# Designing a nanobody against an ABM domain protein

The surface this nanobody covers has two parts: a helical stretch and a neighbouring strand. The target is an ABM domain-containing protein from Bacteroidota.

Target sequence: MSTTAEIICVAAEWRTRPEHVDTICRLMREAATAVRAHEPGNLLYVAHQDPKDPAHFLFYEQYANQAALDAHVASAHYKELVAAQIVPLLTERNVTLYRLLA

Starting nanobody: QVQLVESGGGLVQAGGSLRLSCAASGRIDSYYLLGWFRQAPGKERESVAAIFADGTITHYADSVKGRFTISRDNSKNTVYLQMNSLKPEDTAVYYCAALDLLRSSSKDVYNYWGQGTQVTVSS

In silico complex, binder last:
Amino acid sequence: MSTTAEIICVAAEWRTRPEHVDTICRLMREAATAVRAHEPGNLLYVAHQDPKDPAHFLFYEQYANQAALDAHVASAHYKELVAAQIVPLLTERNVTLYRLLA
Amino acid sequence: QVQLVESGGGLVQAGGSLRLSCAASGRIDSYYLLGWFRQAPGKERESVAAIFADGTITHYADSVKGRFTISRDNSKNTVYLQMNSLKPEDTAVYYCAALDLLRSSSKDVYNYWGQGTQVTVSS
Repeated sequence: MSTTAEIICVAAEWRTRPEHVDTICRLMREAATAVRAHEPGNLLYVAHQDPKDPAHFLFYEQYANQAALDAHVASAHYKELVAAQIVPLLTERNVTLYRLLA
Repeated sequence: QVQLVESGGGLVQAGGSLRLSCAASGRIDSYYLLGWFRQAPGKERESVAAIFADGTITHYADSVKGRFTISRDNSKNTVYLQMNSLKPEDTAVYYCAALDLLRSSSKDVYNYWGQGTQVTVSS
């Protein structure tokens, strides 16, 4: 059981080249499906595309605690979809961690 | 803090082989991604291959599949790139890079970069 003080929020902001937009969209949808199916410690995993810049994306994520976040990054689906396929197509990557405030 | 030093570059005839080494200093946790990149004159830097600190290989560039092998020696904190059947188009400066997947990064997707090692393949 987690408390608000333990919850880790992640804002993962990505940019890609225009020719990779459709590929990133597909991979982000696949990643969200896999996280929901396999990560009991993930509380939220939502993919966003900027309506004014289709090559600009955000994943907003919440994890019950540090162990849940560590499990996410160590998971086969993260390695296969995000690390192996998304990351090589990115031109920018900004990941910011927050405490849940409210 | 991670520092990366490449070695093993040089001049080689087409069809030959080289093994690049990347010595890492500092802490490399299991969620680090370690990669080899290359940049030929007048071209953009491109990803060649990447491997997790736990030894899981993520990808190879299509242009090097079947010819190059990435590997890691955890006991020596070292990443290798075995390059076989070299072609003149493999001529480039090769860089080792590391990405901490839990760290906020800036414009350059990978957090840490080596200084590079020159590979020149003559015909």

Numbering is sequential along each chain, without an antibody numbering scheme. Every structure and binding effect here is computed, and none is measured.

At the outset, the binder's CDR1 and CDR2 loops face the target's helical stretch around V73 and K79, while CDR3 spans the helices and the strand from T91 to V95. Each round makes replacements in the current lead, the best design so far, and is judged against it.

## The strand and the helical face

Problem: Round 1 makes K107R in CDR3. Is it predicted to be affinity-enhancing, affinity-reducing or affinity-neutral?

Solution: Affinity-neutral, as computed. Lysine forms a salt bridge with target E92, whereas arginine only grazes target T91, and binder S104 gains a hydrogen bond to target N94. The salt bridge seems dispensable or compensated for. The starting design remains the current lead.

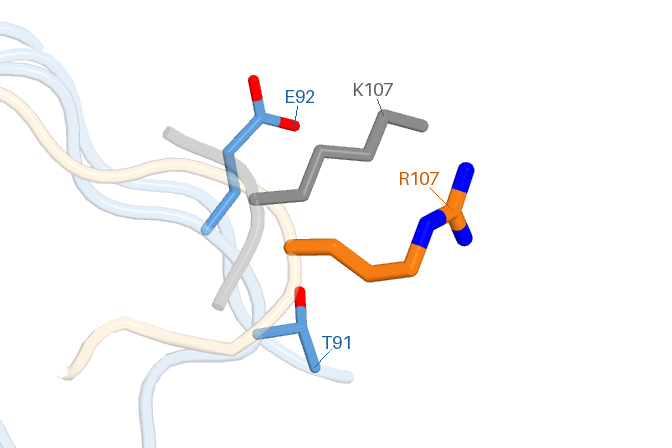
K107R beside T91 and E92, with the old side chain gray, the new one orange and target residues blue. These views use one predicted model apiece and draw its polar contacts as dashes; the description keeps to bonds found in a majority of the models.

Problem: Round 2 tries H59I in CDR2. For predicted binding, is this an upgrade or a downgrade?

Solution: An upgrade. Histidine rests on target P88; isoleucine settles against target A84, which binder T58 leaves. Binder T56 gains a hydrogen bond to target K79, and binder I57 packs against that lysine. A branched hydrocarbon plausibly suits the alanine and helps seat the loop. This variant becomes the current lead.

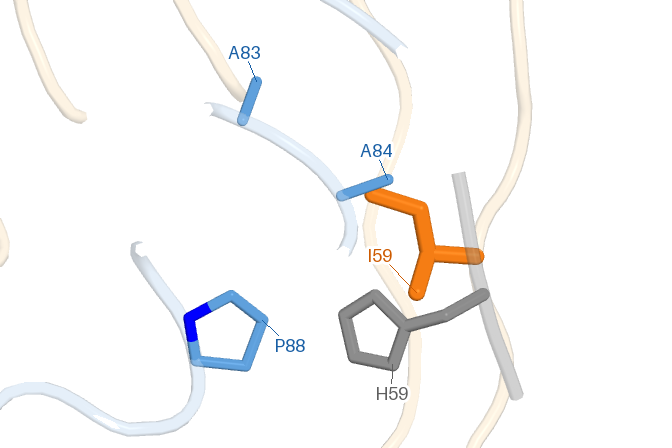
H59I with target A83, A84 and P88.

Problem: Round 3 combines I57T in CDR2 with S105P+K107R in CDR3. What verdict describes the predicted binding consequence?

Solution: Decline. Isoleucine lies against target K79, which the shorter threonine hardly reaches. P105 and R107 only brush the target strand, where their predecessors also do little. Lost packing is a plausible cause, but the three effects cannot be separated.

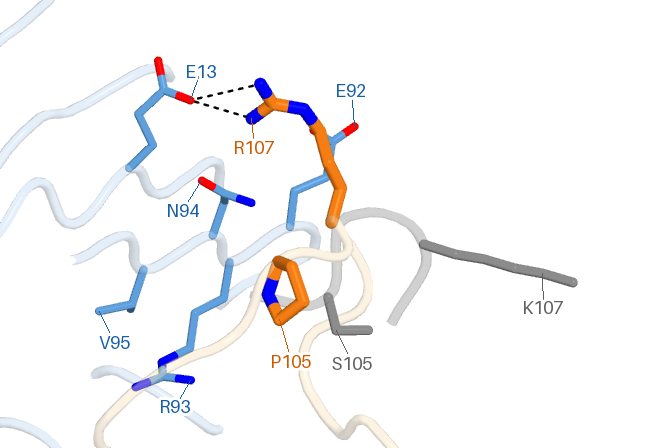
S105P+K107R near target E92, R93, N94 and V95, with the old binder laid onto the new pose.

Problem: How should we categorise the predicted effect of round 4, L33Y in CDR1?

Solution: Strongly affinity-reducing, as modelled. Leucine makes only glancing contact with target A83. Tyrosine packs against it and hydrogen-bonds to its backbone, while binder L99 reaches target V87. These gains do not explain the result, though the ring may be too bulky here.

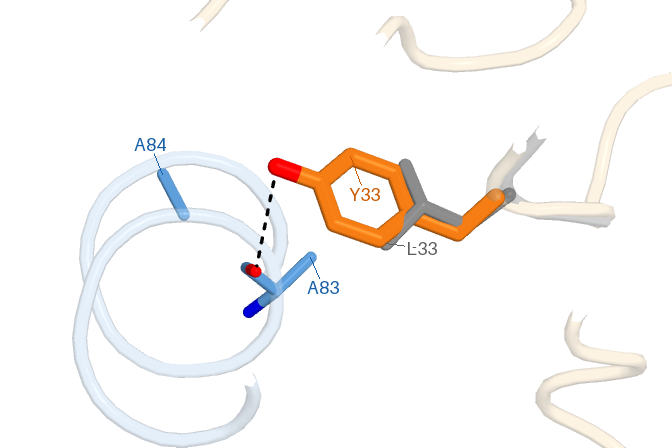
L33Y with target A83 and A84.

Problem: Round 5 pairs L33E in CDR1 with S104Y+V109Q in CDR3. Should we expect an upgrade or a downgrade?

Solution: A large predicted downgrade. In the current lead, L33 skims target A83, S104 lies along target N94 and V95 with a backbone hydrogen bond to V95, and V109 covers target L90 through R93. The variant cannot be placed reliably on the target, so its contacts are unknown and no single replacement can be blamed.

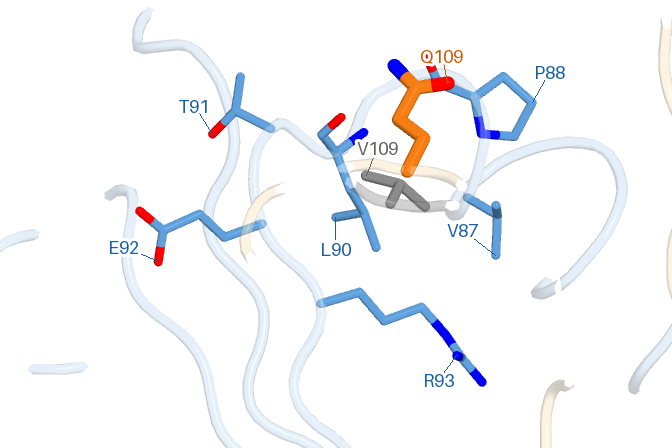
V109Q near target L90, T91, E92 and R93, with the variant laid onto the earlier design's pose.

## Around target Y78 and K79

Problem: Round 6 introduces L101Y in CDR3. What change in binding is predicted?

Solution: None, or nearly so. Both residues touch target Y78 and make a backbone hydrogen bond with target R93. Tyrosine also reaches target W14 and V82, and binder V109 and N111 gain hydrogen bonds to R93. Perhaps the cost of burying a hydroxyl offsets these additions. The current lead stays.

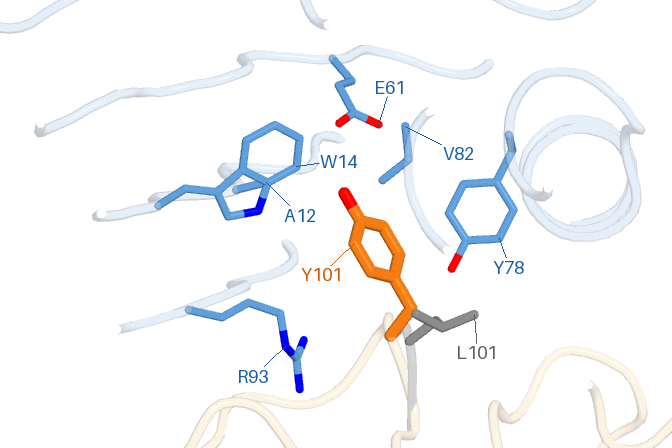
L101Y with target W14, Y78, V82 and R93.

Problem: Round 7 tries F52V+L101Y+S106T, across CDR2 and CDR3. Which category does its predicted affinity effect fall into?

Solution: Affinity-enhancing, as computed. V52 keeps phenylalanine's contact with target K79 but gives up A83. Y101 again adds target W14 and V82, and T106, like serine, only skims the strand. Binder L33 now meets target V87, binder I57 meets target E80, and binder V109 gains a backbone hydrogen bond to target R93, while binder T56 loses its bond to K79.

Since L101Y alone is neutral, the gain presumably needs at least one of its companions. All three pass into the current lead.

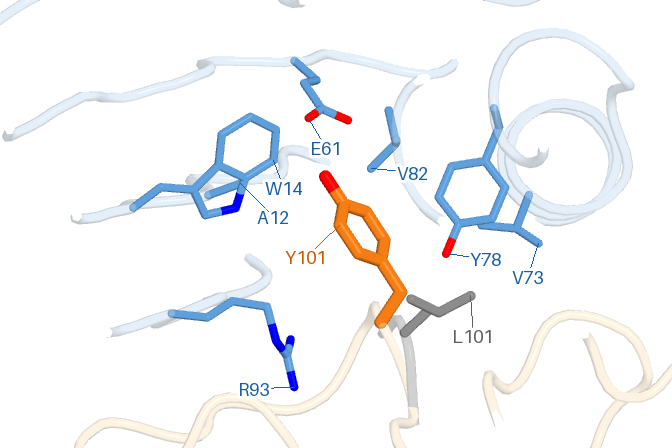
L101Y with target W14, V73, Y78, V82 and R93.

Problem: Round 8 removes a hydroxyl with Y101F. Is the modelled result an upgrade or a downgrade?

Solution: An upgrade. The residue gives up target W14, V82 and the backbone bond to R93, and nestles among target V73, Y78, A83 and V87. Binder L99 also reaches V87, and binder S105 hydrogen-bonds to the backbone of target V95. A wholly nonpolar ring seems to suit this hydrophobic patch, and F101 joins the current lead.

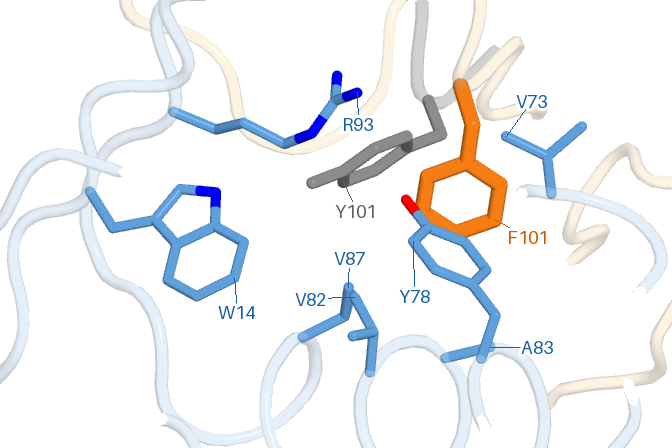
Y101F with target W14, V73, Y78, A83 and V87.

Problem: Round 9 brings D54W+I59F in CDR2 together with D108Q in CDR3. Which word sums up the predicted effect on binding?

Solution: Decline, and a steep one. Aspartate 54 forms a salt bridge with target K79, which tryptophan scarcely touches. Position 59 moves from target A84 to P88, and position 108 stays marginal beside target R93. Binder K107 gains a backbone bond to target N94. The lost charge pair and the shifted packing are both suspects, but neither is tested alone.

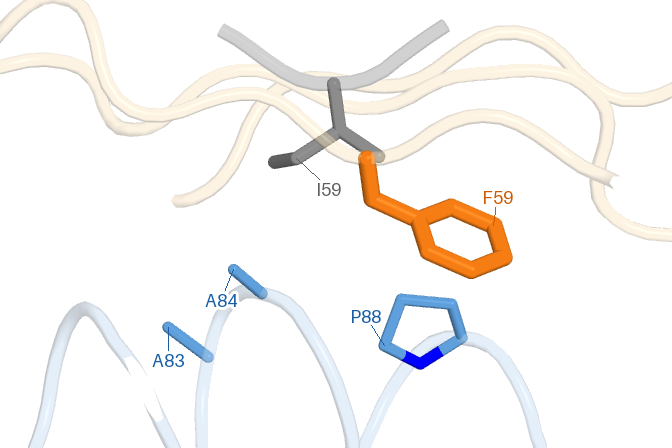
I59F with target A83, A84 and P88.

Problem: Round 10 places T56D in CDR2. Is it expected to enhance affinity, reduce it or leave it alone?

Solution: It is predicted to reduce it. Threonine's hydrogen bond to target K79, present again in the current lead, becomes a salt bridge. That change does not itself explain the loss. Binder D54 already pairs with this lysine, so a second carboxylate may bring more repulsion and desolvation cost than attraction.

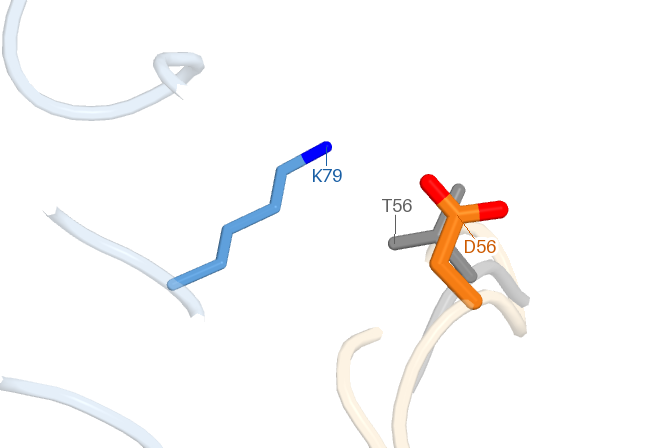
T56D with target K79.

Problem: Round 11 restores the starting residue with F101L. Upgrade or downgrade for predicted binding?

Solution: A large downgrade. Leucine keeps target Y78 and regains the backbone bond to R93, but loses V73, A83 and V87. The loop's other contacts shift too: binder L99 leaves V87, and binder S105 trades its bonds to target V95 for one to R93. Leucine apparently cannot span the patch as phenylalanine does.

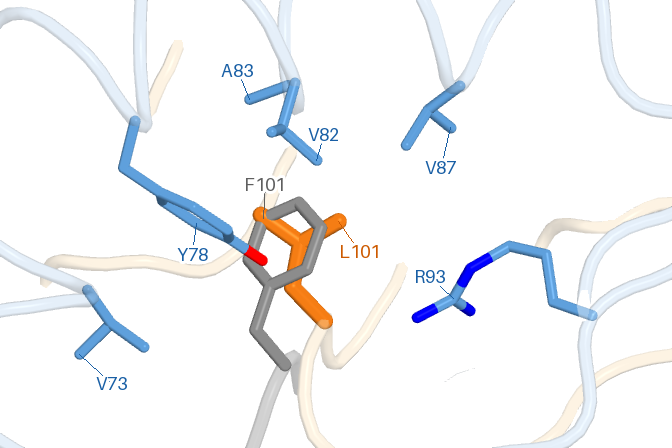
F101L with target V73, Y78, A83, V87 and R93.

Problem: Round 12 shortens a CDR2 side chain with I57A. What is the computed binding consequence?

Solution: Decline. Isoleucine lies against target K79 and E80, while alanine holds no lasting contact. Charged residues have hydrocarbon stems that offer packing surface, and a methyl group is probably too short to use them.

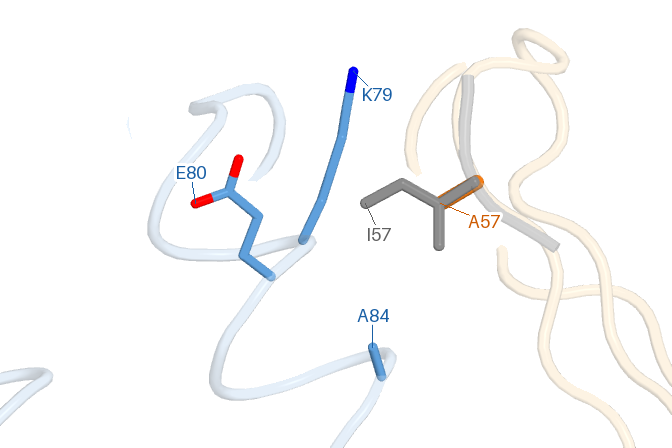
I57A with target K79, E80 and A84.

## Across the helices and along the strand

Problem: Round 13 makes L33K in CDR1. How would you categorise its predicted effect on affinity?

Solution: Strongly affinity-reducing, as modelled. Leucine now sits against target A83 and V87; with lysine, no dependable binding arrangement emerges. A charge is probably unwelcome on this nonpolar surface, which also fits the variant containing L33E.

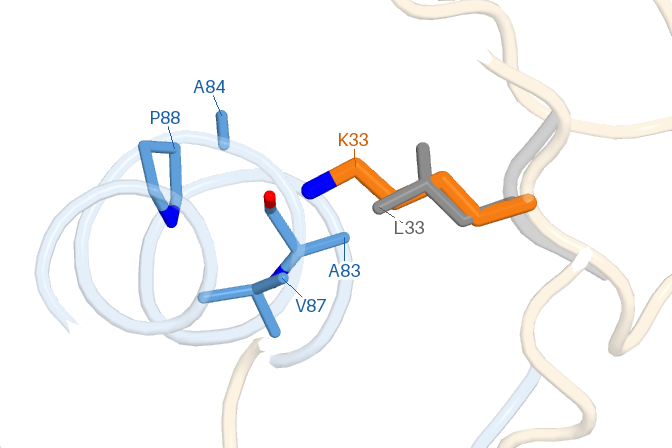
L33K near target A83, A84 and V87, with the variant laid onto the earlier design's pose.

Problem: Round 14 tries S105R in CDR3. Does the prediction make it an upgrade or a downgrade?

Solution: A downgrade. Serine holds the backbone of target V95 through both its own backbone and its hydroxyl. Arginine keeps the backbone pairing and adds a bond to target N94, but the hydroxyl's bond is gone, as is the backbone bond from binder K107 to target R93. A small polar residue seems to fit this strand edge better.

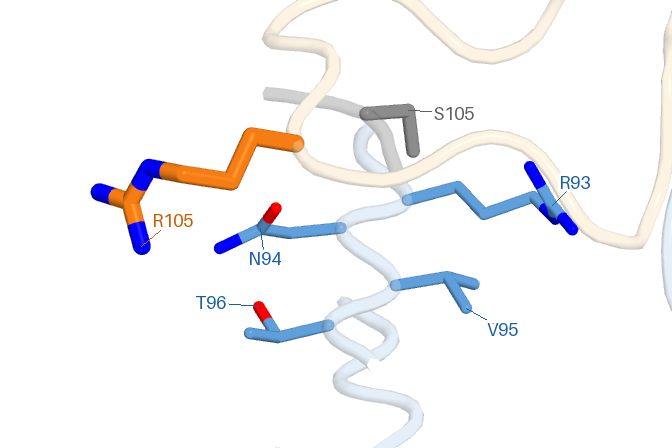
S105R with target R93, N94, V95 and T96.

Problem: Round 15 introduces F101Q in CDR3. Can you give the predicted binding consequence?

Solution: Decline, by a wide margin. Glutamine touches and hydrogen-bonds to target Y78 but lacks phenylalanine's contacts with V73, A83 and V87. The polar bond appears to be poor compensation for the lost hydrophobic cover.

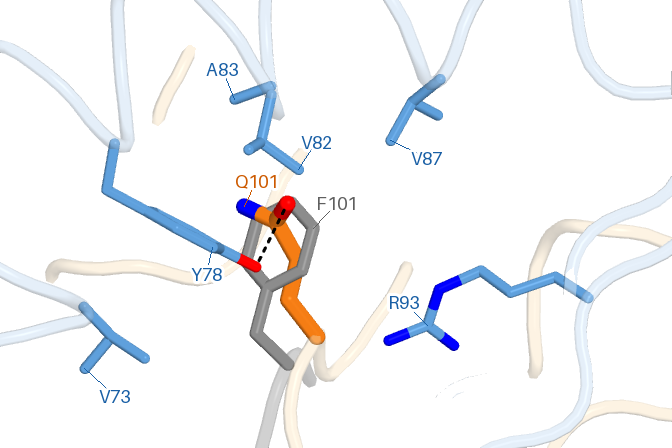
F101Q with target V73, Y78, A83 and V87.

Problem: Round 16 puts I57R in CDR2. Is its computed effect affinity-enhancing, affinity-reducing or affinity-neutral?

Solution: Affinity-neutral, as predicted. Packing against target K79 and E80 gives way to a salt bridge with E80, while binder S105 and K107 each lose a hydrogen bond to the strand. Taken with alanine and threonine, this suggests that position 57 needs enough reach to engage the helix, by packing or by charge. The current lead keeps isoleucine.

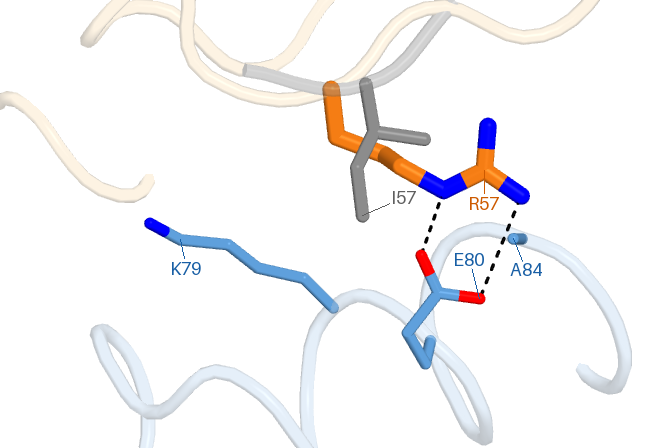
I57R with target K79, E80 and A84.

Problem: Round 17 combines L33I in CDR1 with F101N+R103F in CDR3. Is an upgrade or a downgrade expected?

Solution: A large predicted downgrade. I33 preserves leucine's contacts with target A83 and V87. N101 swaps the ring's packing for hydrogen bonds to target Y78 and R93, and F103 loses arginine's faint touch on target V95. Binder S105 also drops its side-chain bond to V95. Round 15 makes F101N the likeliest cause, though it is not isolated here.

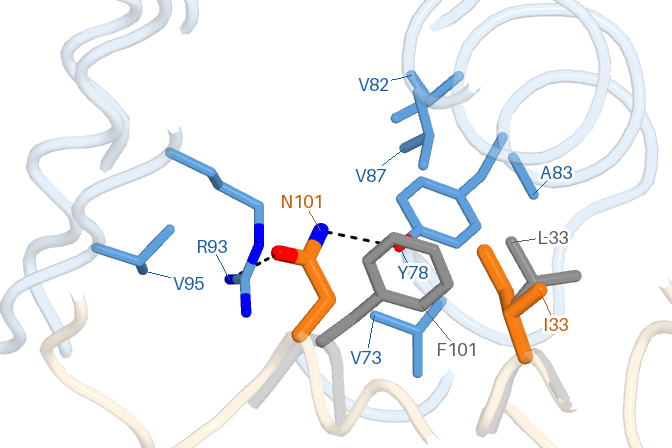
L33I+F101N with target V73, Y78, A83, V87 and R93.

Problem: Round 18 makes V109D in CDR3. What verdict fits the modelled change in binding?

Solution: Decline, a severe one. Valine lies across target L90, T91, E92 and R93, while aspartate offers only a backbone bond to R93. Binder S105 comes away from target V95, and binder L33 from target V87. Valine probably anchors the loop, and a negative charge near target E92 may add repulsion.

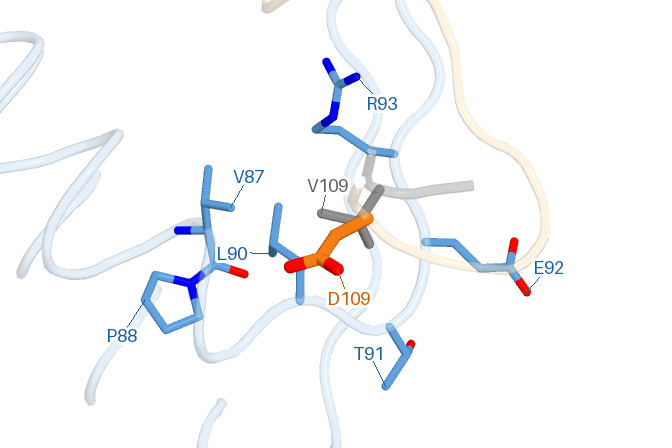
V109D with target L90, T91, E92 and R93.

Problem: Round 19 tries Y31V in CDR1. Into which category does the predicted affinity change fall?

Solution: Strongly affinity-reducing, as computed. Tyrosine rests on target V73, whereas valine makes no stable contact. Binder Y32 steps in against V73 and Y78, but binder L102 leaves V73, L99 leaves target V87, and S105 loses its backbone pairing with target V95. The ring at position 31 may help position the whole binder.

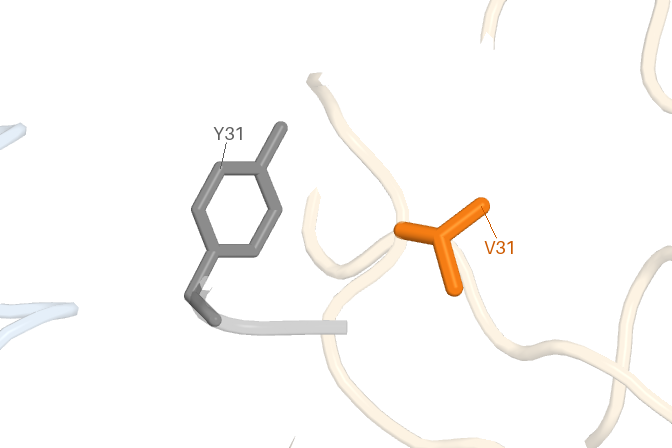
Y31V, with the old binder laid onto the new pose.

## What this target wants from a binder

The best design is the current lead from round 8, carrying F52V+H59I+L101F+S106T relative to the start. It is predicted to bind far better than the starting nanobody, and its interface is modelled with confidence.

Final sequence: QVQLVESGGGLVQAGGSLRLSCAASGRIDSYYLLGWFRQAPGKERESVAAIVADGTITIYADSVKGRFTISRDNSKNTVYLQMNSLKPEDTAVYYCAALDFLRSSTKDVYNYWGQGTQVTVSS

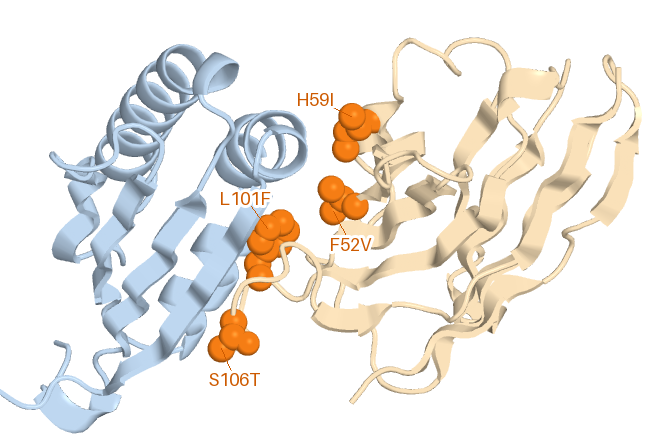
The whole final complex, with the target pale blue, the binder pale orange and side chains that differ from the start as orange spheres.

The predictions favor nonpolar cover for target V73, Y78, A83 and V87. On the binder, that means phenylalanine at 101, a medium-sized aliphatic residue at 33 and the tyrosine ring at 31, with L99 and L102 alongside.

In CDR2, they favor isoleucine at 59 against target A84 and a side chain at 57 long enough to reach target K79 or E80. Binder D54 and a neutral T56 supply that lysine's polar partners. Along the target strand, they favor a small hydrogen-bonding serine at binder position 105 and a compact, nonpolar valine at 109.

The replacements to avoid, by these predictions, are charge or a bulky ring at binder position 33, smaller or polar residues at 101, short side chains at 31 and 57, arginine at 105, and aspartate at 56 or 109. A new hydrogen bond or salt bridge does not ensure better predicted binding, especially when it costs hydrophobic packing.